# Editing an antibody Fv against toluene monooxygenase

The target is toluene monooxygenase from Actinomycetota.

Target sequence: MALMPVQGQVLGDFVINLVPIDSEDSMDVVAEKIAYHSVNRRVAKQDKPLRVRHHGHVLPRDATAESAGVGALDYLEAFYSDGAP

Starting Fv, with each chain numbered sequentially: VH: QVQLVESGGGVVRPGRSLRLSCAASGFTSGVYMDNWVRQAPGKGLEWVAYINYESTNKYYRDSVKGRFTISRDDSKNTLYLQMNSLRTEDTAVYYCARITVTLFSEGTLAPKMDVWGLGTTVTVSS VL: DIVMTQSPLSLSVTPGEPASISCRSSQSLLDSNGNSLFDWYLQKPGHSPQLLIYLVSNRASGVPDRFSGSGSGTEYTLKISRVEAEDVGVYYCMQLLQAPLTFGQGTKLEIK

Folding the sequences together gives this model.
């Protein structure tokens, strides 16, 4: 298992968490790992897909952390999306 | 090291507007979050507003919500506070402050409000 | 809102003697990983606030080891083992768990 820590924050939350992810995790999996620390705590769960933003860009849902160039300790923002790009 | 310098304070009548600026000089290589904190004469510290690393989350204390807007221009390395409909209770020294986020130990991020400006004074009087 | 309550609000100490300041939060400051998101700040007369202690017990750079912090959950303490003249000022606790970020009322430390 190739754990890689990232600094995850959910849109609407103040807290940034150190979140262990696998380099082969899809962005959908990464988003859920980040959401665990914030959703149903300080942020309400929504019936929408979570997306991940990295360096100002929204990453494809099926991209892996490795294929998207996500590095250790990078800041990742998870947010609920209405399907916009 | 990063230095923060505020400007834009002044004396204004109630109902008027002011825009505060906070110029950052130096380099911050990690994650940070920017804040405005104020202190009324002879009083304690009061958090005002926060903007996250991507400038996508903004939070305000209830008493300023709808009147104040925090923003950041990364190309100028400058934080702003637009203050509309000013009231006498907004009279204070306004500090910009940066929370830097560092890895402390395995499994722990350490947010620290460790960079503070010198403050700029806002006086709202009739 | 998380209310931060400091005690005492004023403290007069003979140089070389210990001092203790407590801070209580209206709810737990523990995050999902068990870390208490809690800091201490010092504002010396005429100056901006400066970070003193972060994550409950960790001294910021340049802070003397006579300062120590402890606590968890809702109860936190700052101790100064031997007060010096340079320690004069107002001490604030602050929580970083949720917005609005909130400070305690401040504790003014003076030298007798």
């Amino acid at each position: 298992m190739a754990l890689m820590p990232v600094q995850g924050q959910v849109l609407g939350d103040f807290v940034i968490n150190l979140v262990p992810i696998d380099s082969e995790d899809s962005m959908d999996v990464v988003a859920e790992k980040i959401a665990y620390h914030s959703v149903n705590r300080r942020v309400a769960k929504q019936d929408k897909p979570l997306r991940v933003r990295h360096h100002g860009h929204v990453l494809p849902r099926d991209a892996t952390a490795e294929s998207a160039g996500v590095g250790a300790l990078d800041y990742l923002e998870a947010f609920y999306s209405d399907g916009a790009p | 090291q990063v230095q923060l310098v505020e400007s834009g304070g002044g004396v204004v009548r109630p109902g008027r507007s002011l825009r505060l600026s906070c110029a950052a000089s130096g380099f911050t290589s990690g994650v940070y979050m920017d804040n405005w904190v104020r202190q009324a004469p002879g009083k304690g510290l009061e958090w005002v507003a926060y903007i996250n690393y991507e400038s996508t989350n903004k939070y305000y204390r209830d008493s300023v919500k709808g009147r104040f807007t925090i923003s950041r221009d990364d190309s100028k390395n400058t934080l702003y506070l637009q203050m509309n409909s000013l009231r006498t209770e907004d009279t204070a020294v306004y500090y910009c402050a940066r929370i830097t986020v560092t890895l402390f130990s395995e499994g722990t991020l350490a947010p620290k409000m460790d960079v503070w400006g010198l403050g700029t004074t806002v006086t709202v009087s009739s | 809102d998380i209310v931060m309550t400091q005690s005492p609000l004023s403290l007069s100490v003979t140089p070389g003697e210990p001092a203790s300041i407590s801070c209580r939060s209206s709810q737990s400051l523990l995050d999902s990983n068990g870390n208490s998101l809690f800091d201490w700040y010092l504002q010396k007369p005429g100056h901006s606030p400066q970070l003193l202690i972060y994550l409950v017990s960790n001294r910021a750079s340049g802070v003397p080891d006579r300062f120590s912090g402890s606590g968890s959950g809702t109860e936190y303490t700052l101790k100064i083992s031997r007060v010096e003249a340079e320690d004069v000022g107002v001490y604030y606790c602050m929580q970083l768990l949720q917005a609005p970020l909130t400070f305690g009322q401040g504790t003014k430390l003076e030298i007798k």

All structures and outcomes here are computed predictions about the binding interface, not measurements.

## The CDR3 loops

What does heavy-chain Gly107Leu do at a CDR-H3 position that only grazes target Leu18?

Predicted affinity rises sharply, and the mutant becomes the working design. The leucine also just grazes Leu18, so contacts do not explain the gain. Replacing a flexible glycine may help the loop hold a suitable shape.

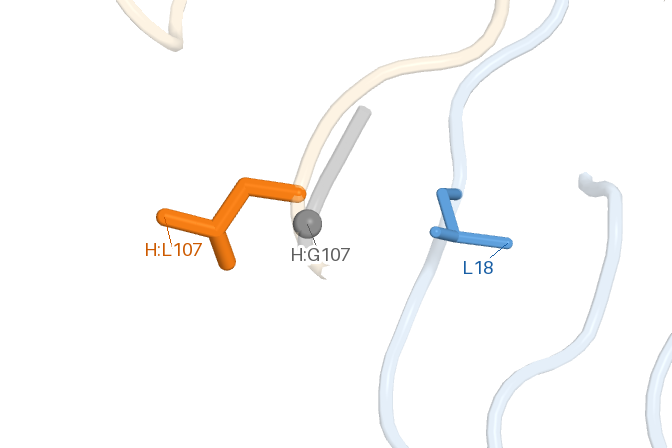
Heavy-chain Gly107Leu near target Leu18, with the old side chain in gray, the new one in orange and the target in blue. Only one of the repeated predictions is pictured each time, with dashes for its possible hydrogen bonds; the text counts only contacts that most of the models share.

Heavy-chain Pro111, in the same loop, has no steady contact with the target. How does Pro111His fare?

The modelled interaction gets stronger, and the edit is kept. The histidine rests against target Ile16 and hydrogen-bonds to its backbone. Reaching Ile16, or lifting proline's constraint on the loop, plausibly accounts for the gain. Heavy-chain Tyr50 also gains a hydrogen bond to the backbone of target Asp13.

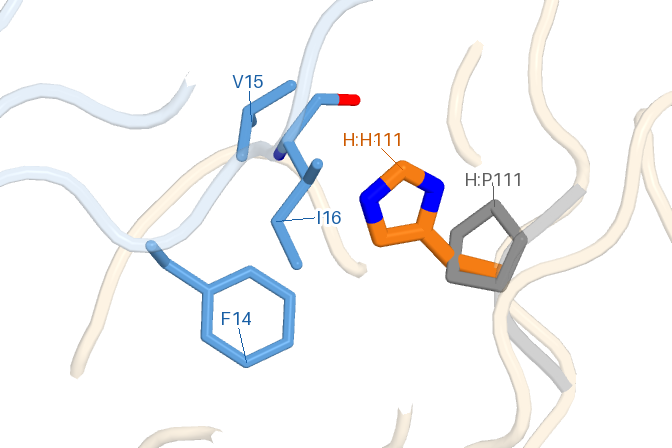
Heavy-chain Pro111His beside target Phe14, Val15 and Ile16.

In CDR-H3, heavy-chain Ile99 lies against target Phe14. What follows from Ile99Phe?

Predicted affinity holds level, so isoleucine stays. The new ring still meets Phe14, which light-chain Leu96 now touches too. An aliphatic side chain apparently serves as well as an aromatic one here.

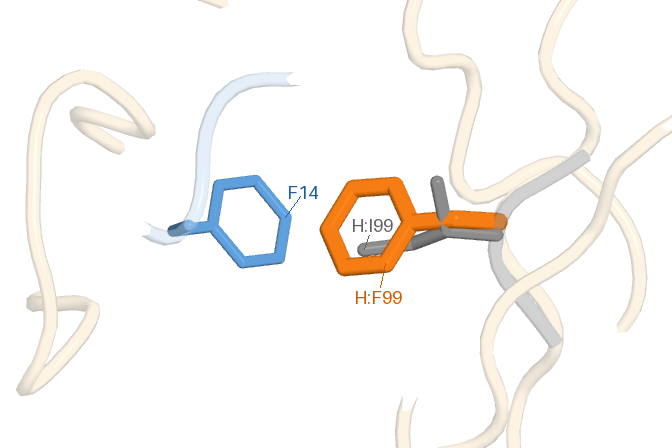
Heavy-chain Ile99Phe with target Phe14.

Light-chain Leu97, in CDR-L3, leans on target Arg42. What happens with Leu97Glu?

The edit is predicted to diminish binding and is dropped. The glutamate forms a salt bridge with Arg42, while light-chain Ser32 loses its packing against target Arg41. The charge pair probably fails to repay the lost nonpolar contact and the cost of stripping water from a carboxylate.

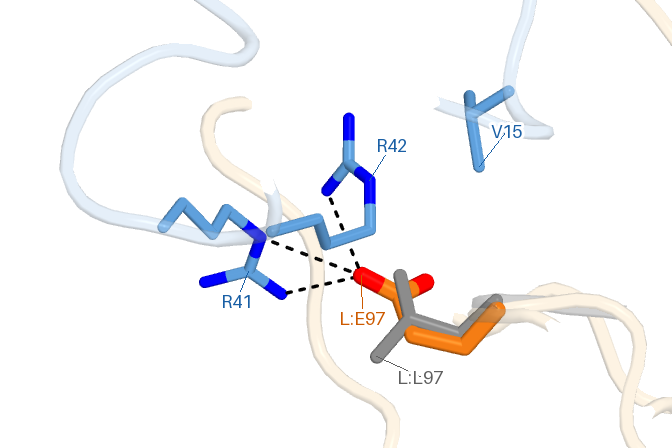
Light-chain Leu97Glu with target Val15, Arg41 and Arg42.

## Heavy-chain contacts along the target's strands

How does heavy-chain Asn57Gln play out in CDR-H2, where the asparagine touches target Leu11?

The modelled interaction is about as strong as before, and Asn57 remains. Glutamine keeps the Leu11 contact and hydrogen-bonds to target Glu77 and the backbone of Val10 and Gly12, but heavy-chain Tyr50 loses its bond to target Asp13. The new bonds may do little more than replace bonds to water.

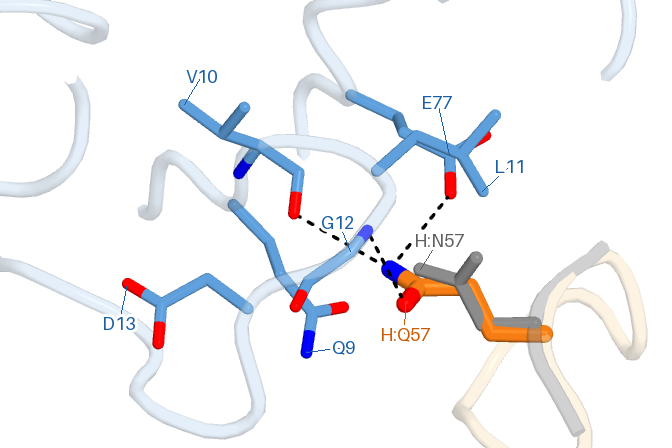
Heavy-chain Asn57Gln among target Val10, Leu11, Gly12 and Glu77.

Nearby, heavy-chain Asn52 only brushes target Gln9, Tyr75 and Glu77. What is the effect of Asn52His?

Predicted binding hardly moves, and the edit is set aside. Histidine packs against Tyr75 and hydrogen-bonds to it, and heavy-chain His111 reaches target Phe14. Losses may offset this: heavy-chain Tyr53 leaves Tyr75, and heavy-chain Tyr50 and Glu54 lose their bonds to the target backbone at Asp13 and Gly56.

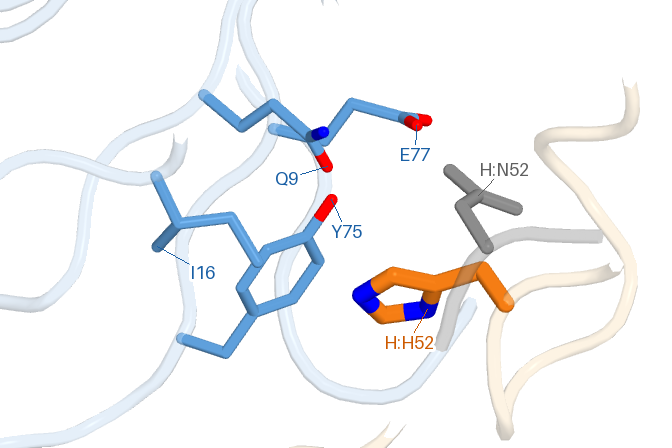
Heavy-chain Asn52His with target Gln9, Ile16, Tyr75 and Glu77.

Heavy-chain Leu109, in CDR-H3, nestles among target Gln7, Ile16, Asn17 and Leu18. What does Leu109Gln do?

Predicted affinity falls, so leucine is retained. Glutamine still touches Gln7 and Leu18 and bonds to the Ile16 backbone, but no longer packs against Ile16 or Asn17. This patch seems to value broad nonpolar coverage above an extra hydrogen bond.

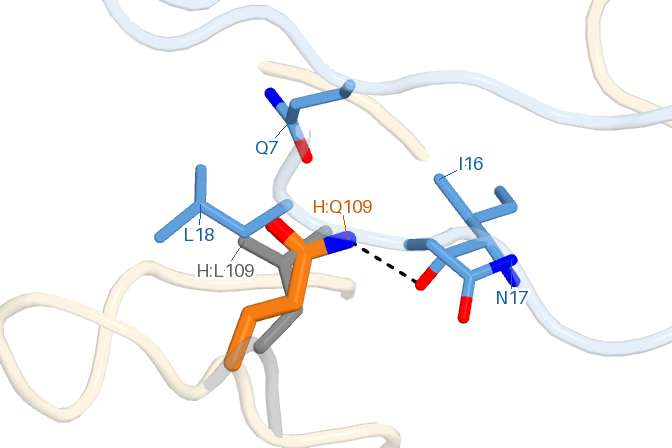
Heavy-chain Leu109Gln against target Gln7, Ile16, Asn17 and Leu18.

## Target Phe14, Tyr75 and the surrounding surface

Heavy-chain Tyr53 contacts target Tyr75, heavy-chain Glu106 skims target Leu18, and light-chain Leu101 meets target Phe14. How does heavy-chain Tyr53Phe + heavy-chain Glu106Asp + light-chain Leu101Trp compare with the working design?

The modelled interaction gets weaker, and none of the edits is kept. Each new residue keeps its predecessor's partner, but Phe14 trades heavy-chain Met33 and Ile99 for heavy-chain Trp47 and Tyr59. Heavy-chain Tyr50 switches its hydrogen bond from target Asp13 to Gln9. The bulky tryptophan may disturb the fit around Phe14, though its effect is not isolated.

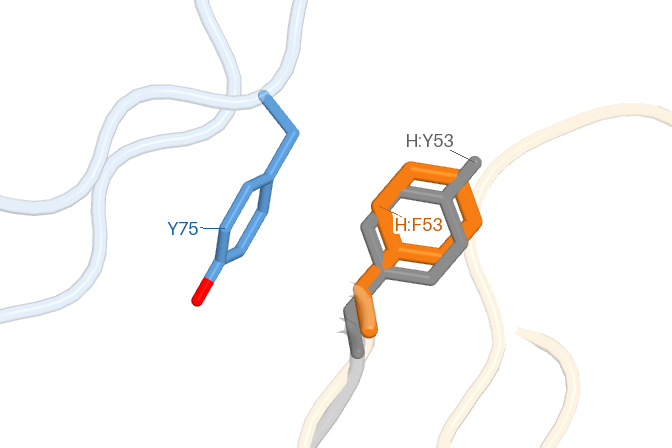
Heavy-chain Tyr53Phe beside target Tyr75.

Heavy-chain Asn52 lightly touches target Gln9, Tyr75 and Glu77, heavy-chain His111 holds target Ile16, and light-chain Gln98 rests on target Arg42. What comes of heavy-chain Asn52Tyr + heavy-chain His111Tyr + light-chain Gln98Glu?

Predicted affinity falls steeply, and the mutant is discarded. Tyr52 packs against target Ile16 and Tyr75, while Tyr111 covers target Phe14 and Ile16 and keeps the backbone bond. Glu98 scarcely reaches Phe14 or Arg42. Heavy-chain Asn57 gains a bond to target Gln9, but heavy-chain Tyr50, Tyr53 and Glu54 all lose contacts. Two large rings converging on Ile16 may displace CDR-H2, although no single edit can be blamed.

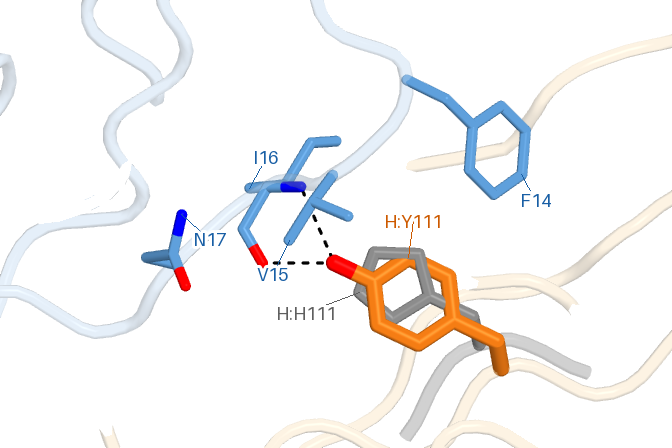
Heavy-chain His111Tyr with target Phe14, Val15, Ile16 and Asn17.

On the heavy chain, Asn57 touches target Leu11, Tyr59 currently has no steady partner, and Leu103 touches target Leu18. What about Asn57Tyr + Tyr59Leu + Leu103Met?

There is little change in predicted binding, so the working design stands. Tyr57 spans target Leu11 and Gly12, Met103 spans target Leu18 and Leu73, and Leu59 finds no lasting contact. Heavy-chain Thr56 now packs against target Glu77, and heavy-chain Tyr50 again swaps target Asp13 for Gln9. The added contacts may be worth little, or the edits may cancel.

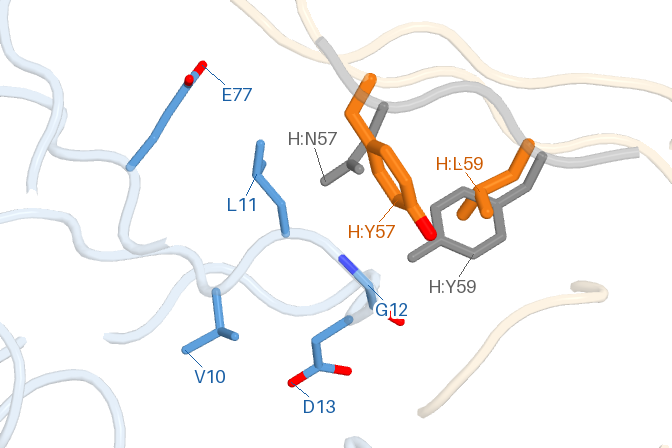
Heavy-chain Asn57Tyr + Tyr59Leu near target Leu11, Gly12, Asp13 and Glu77.

Heavy-chain Val31, in CDR-H1, sits against target Gln7 and Tyr75, and heavy-chain Leu107 grazes target Leu18. Light-chain Ser32, in CDR-L1, hydrogen-bonds to target His37 and touches both it and Arg41. What results from heavy-chain Val31Asn + heavy-chain Leu107Tyr + light-chain Ser32Tyr?

The combination is predicted to diminish binding greatly and is not kept. Asn31 makes only glancing contacts, and Tyr107 still just grazes Leu18. Tyr32 keeps Arg41 but exchanges His37 for target Tyr36. Heavy-chain Tyr53, Glu54 and Thr56 lose contacts as well. Losing the valine's packing or the serine's bond could each contribute, but this mutant cannot separate the causes.

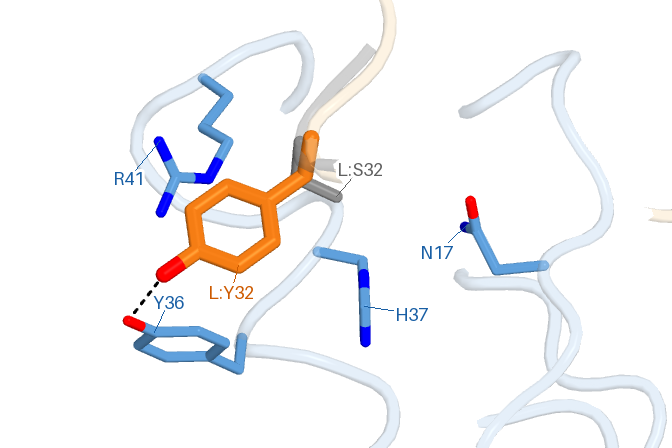
Light-chain Ser32Tyr with target Asn17, Tyr36, His37 and Arg41.

Heavy-chain Met33, Tyr50 and Ile99 all press on target Phe14. Met33 also touches target Ile16, and Tyr50 bonds to the backbone of target Asp13. How does Met33Gln + Tyr50Val + Ile99Val fare?

Predicted affinity rises, and all three edits enter the working design. Both valines still contact Phe14, although the Tyr50 bond is gone. Gln33 preserves the methionine's packing partners and adds hydrogen bonds to target Gln9 and the Phe14 backbone. Heavy-chain Asn52 also bonds to Gln9. The smaller valines may let the glutamine settle into place, but the credit belongs to the set.

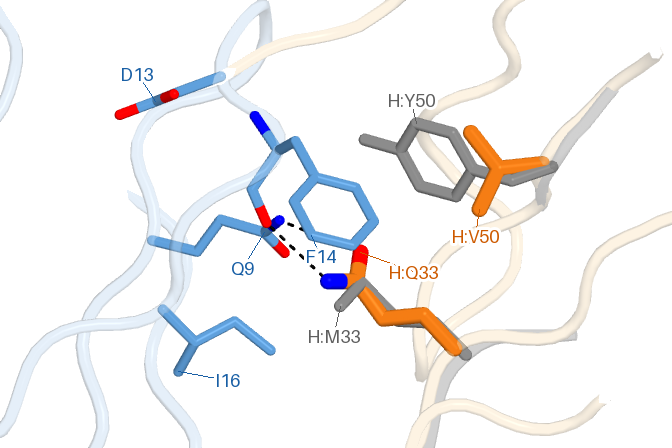
Heavy-chain Met33Gln + Tyr50Val around target Gln9, Asp13, Phe14 and Ile16.

## The light-chain loops and CDR-H3

What does light-chain Asn33Thr do in CDR-L1, where the asparagine scarcely reaches target His37?

The modelled interaction is essentially unchanged, and asparagine stays. Threonine is just as marginal a partner for His37, though light-chain Leu96 gains contact with target Phe14. The position is probably too peripheral for this modest swap to matter.

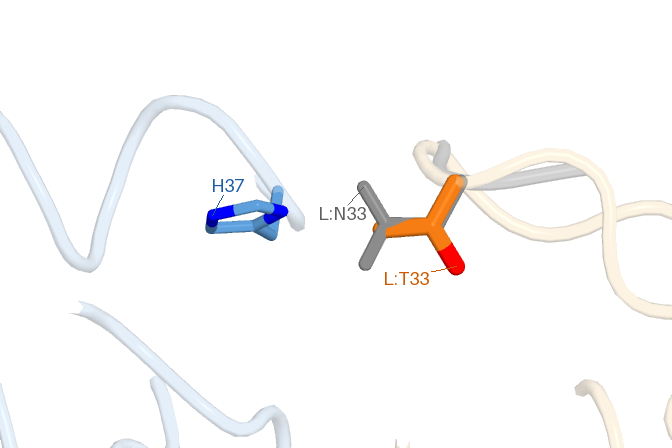
Light-chain Asn33Thr near target His37.

Light-chain Gln98 lies along target Arg42. What is the outcome of Gln98Phe?

Predicted affinity stays about where it is, and the edit is left out. The ring also lies against Arg42, and light-chain Leu96 again meets target Phe14. Either side chain seems to offer the arginine an adequate surface.

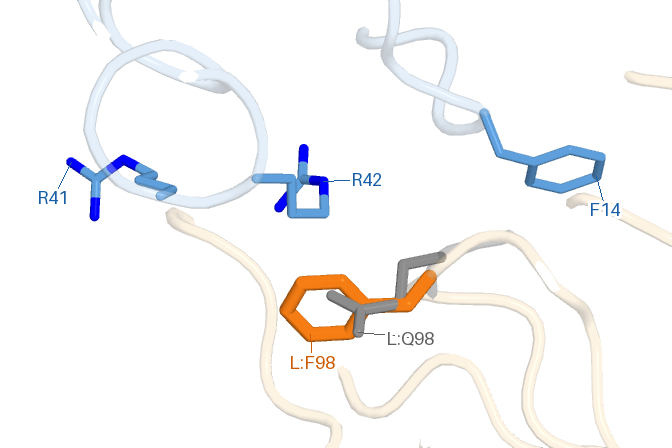
Light-chain Gln98Phe with target Phe14, Arg41 and Arg42.

Heavy-chain Leu107 still only brushes target Leu18. What happens with Leu107Phe?

Predicted binding is much the same, so leucine remains. Phenylalanine makes the same faint contact. This fits the idea that the earlier gain comes from replacing glycine more than from a particular fit to the target.

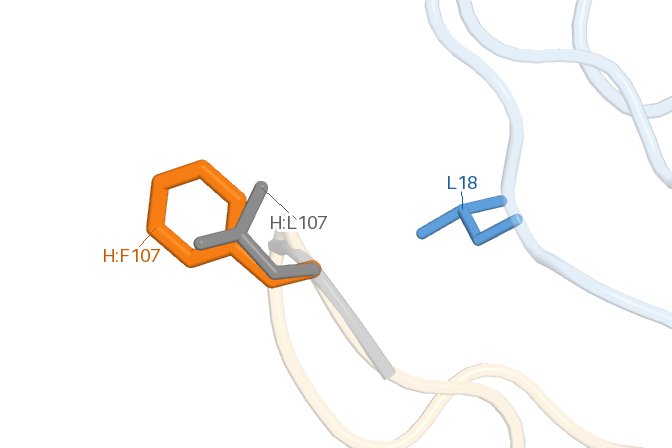
Heavy-chain Leu107Phe near target Leu18.

How does heavy-chain Val101His fare where the CDR-H3 valine touches target Ile16?

The modelled interaction holds steady, and valine is retained. Histidine contacts Ile16 too and finds no hydrogen bond to the target, so its size and polarity appear to add nothing.

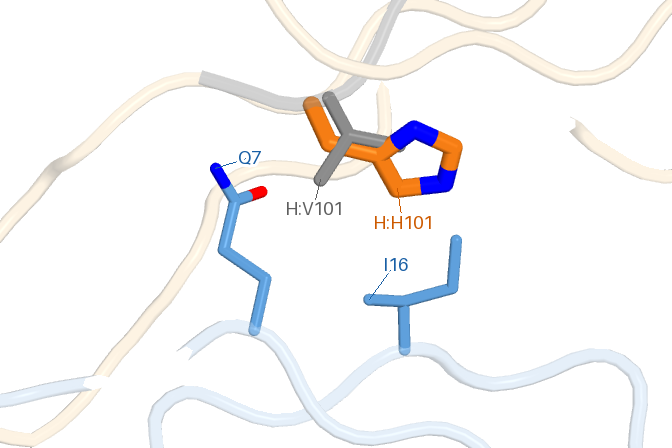
Heavy-chain Val101His with target Gln7 and Ile16.

Light-chain Ser32 bonds to target His37 and packs against it and Arg41. What follows from Ser32Glu?

Predicted affinity barely shifts, and serine stays. Glutamate reproduces those contacts without forming a salt bridge to Arg41, while light-chain Gln98 loses its packing on target Arg42. Keeping the His37 bond may be enough here.

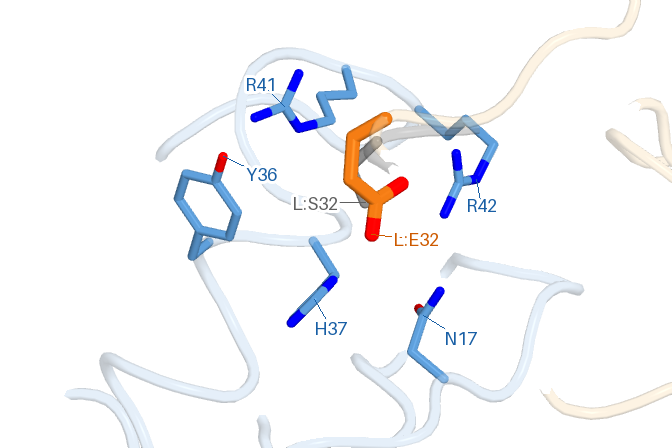
Light-chain Ser32Glu among target Tyr36, His37, Arg41 and Arg42.

Heavy-chain His111 now touches target Val15 and Ile16 and bonds to the Ile16 backbone. What does His111Gln do?

It is predicted to leave binding about the same, and histidine is kept. Glutamine retains only the packing against Ile16. Heavy-chain Val101 loses its contact with that residue, and heavy-chain Thr56 gains packing on target Glu77. The backbone bond therefore looks dispensable, suggesting that the advantage over proline lies in packing or loop shape.

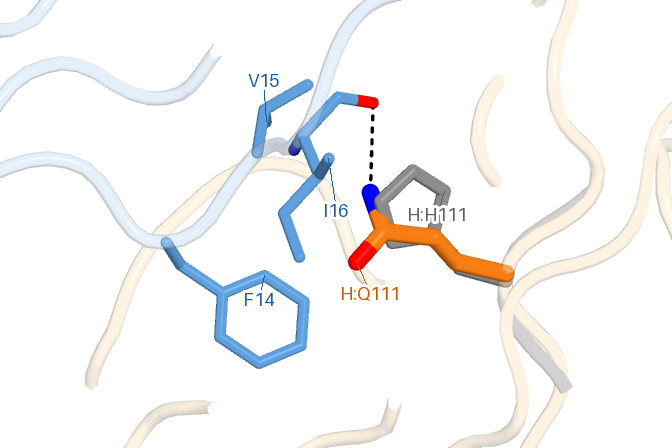
Heavy-chain His111Gln beside target Phe14, Val15 and Ile16.

## The whole interface

The best design carries heavy-chain Met33Gln + Tyr50Val + Ile99Val + Gly107Leu + Pro111His and the original light chain. Its predicted affinity is far above that of the start, and its interface is modelled with confidence.

Final sequence: VH: QVQLVESGGGVVRPGRSLRLSCAASGFTSGVYQDNWVRQAPGKGLEWVAVINYESTNKYYRDSVKGRFTISRDDSKNTLYLQMNSLRTEDTAVYYCARVTVTLFSELTLAHKMDVWGLGTTVTVSS VL: DIVMTQSPLSLSVTPGEPASISCRSSQSLLDSNGNSLFDWYLQKPGHSPQLLIYLVSNRASGVPDRFSGSGSGTEYTLKISRVEAEDVGVYYCMQLLQAPLTFGQGTKLEIK

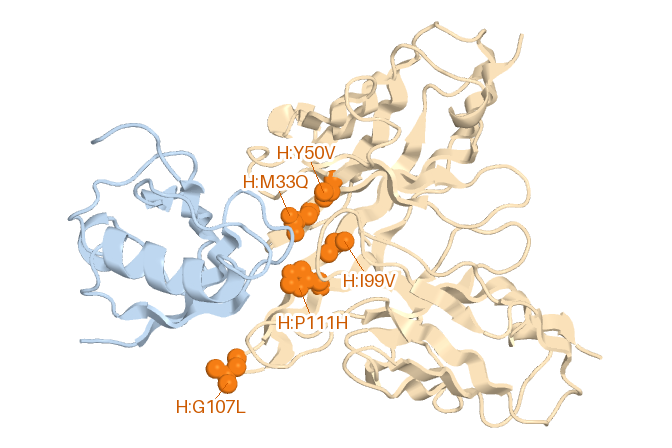
The final complex, with the target in pale blue, the binder in pale orange and the side chains that differ from the start as orange spheres.

The predictions favor a binder that covers the target's nonpolar stretch from Phe14 to Leu18. Compact aliphatic side chains at heavy-chain 50 and 99 and light-chain 101 surround Phe14, alongside a glutamine at heavy-chain 33 that both packs and hydrogen-bonds. In CDR-H3, they favor leucine over glutamine at 109, leucine or phenylalanine over glycine at 107, and histidine or glutamine over proline at 111.

Around that core, they favor keeping heavy-chain Val31 and Tyr53 against target Tyr75, light-chain Leu97 against target Arg42, and a hydrogen-bond partner for target His37 at light-chain 32. They argue against trading leucine packing for a polar contact at heavy-chain 109 or light-chain 97. Less certainly, since those edits come in groups, they also argue against crowding the interface with tryptophan or tyrosine. An added hydrogen bond or salt bridge does not by itself ensure higher predicted affinity.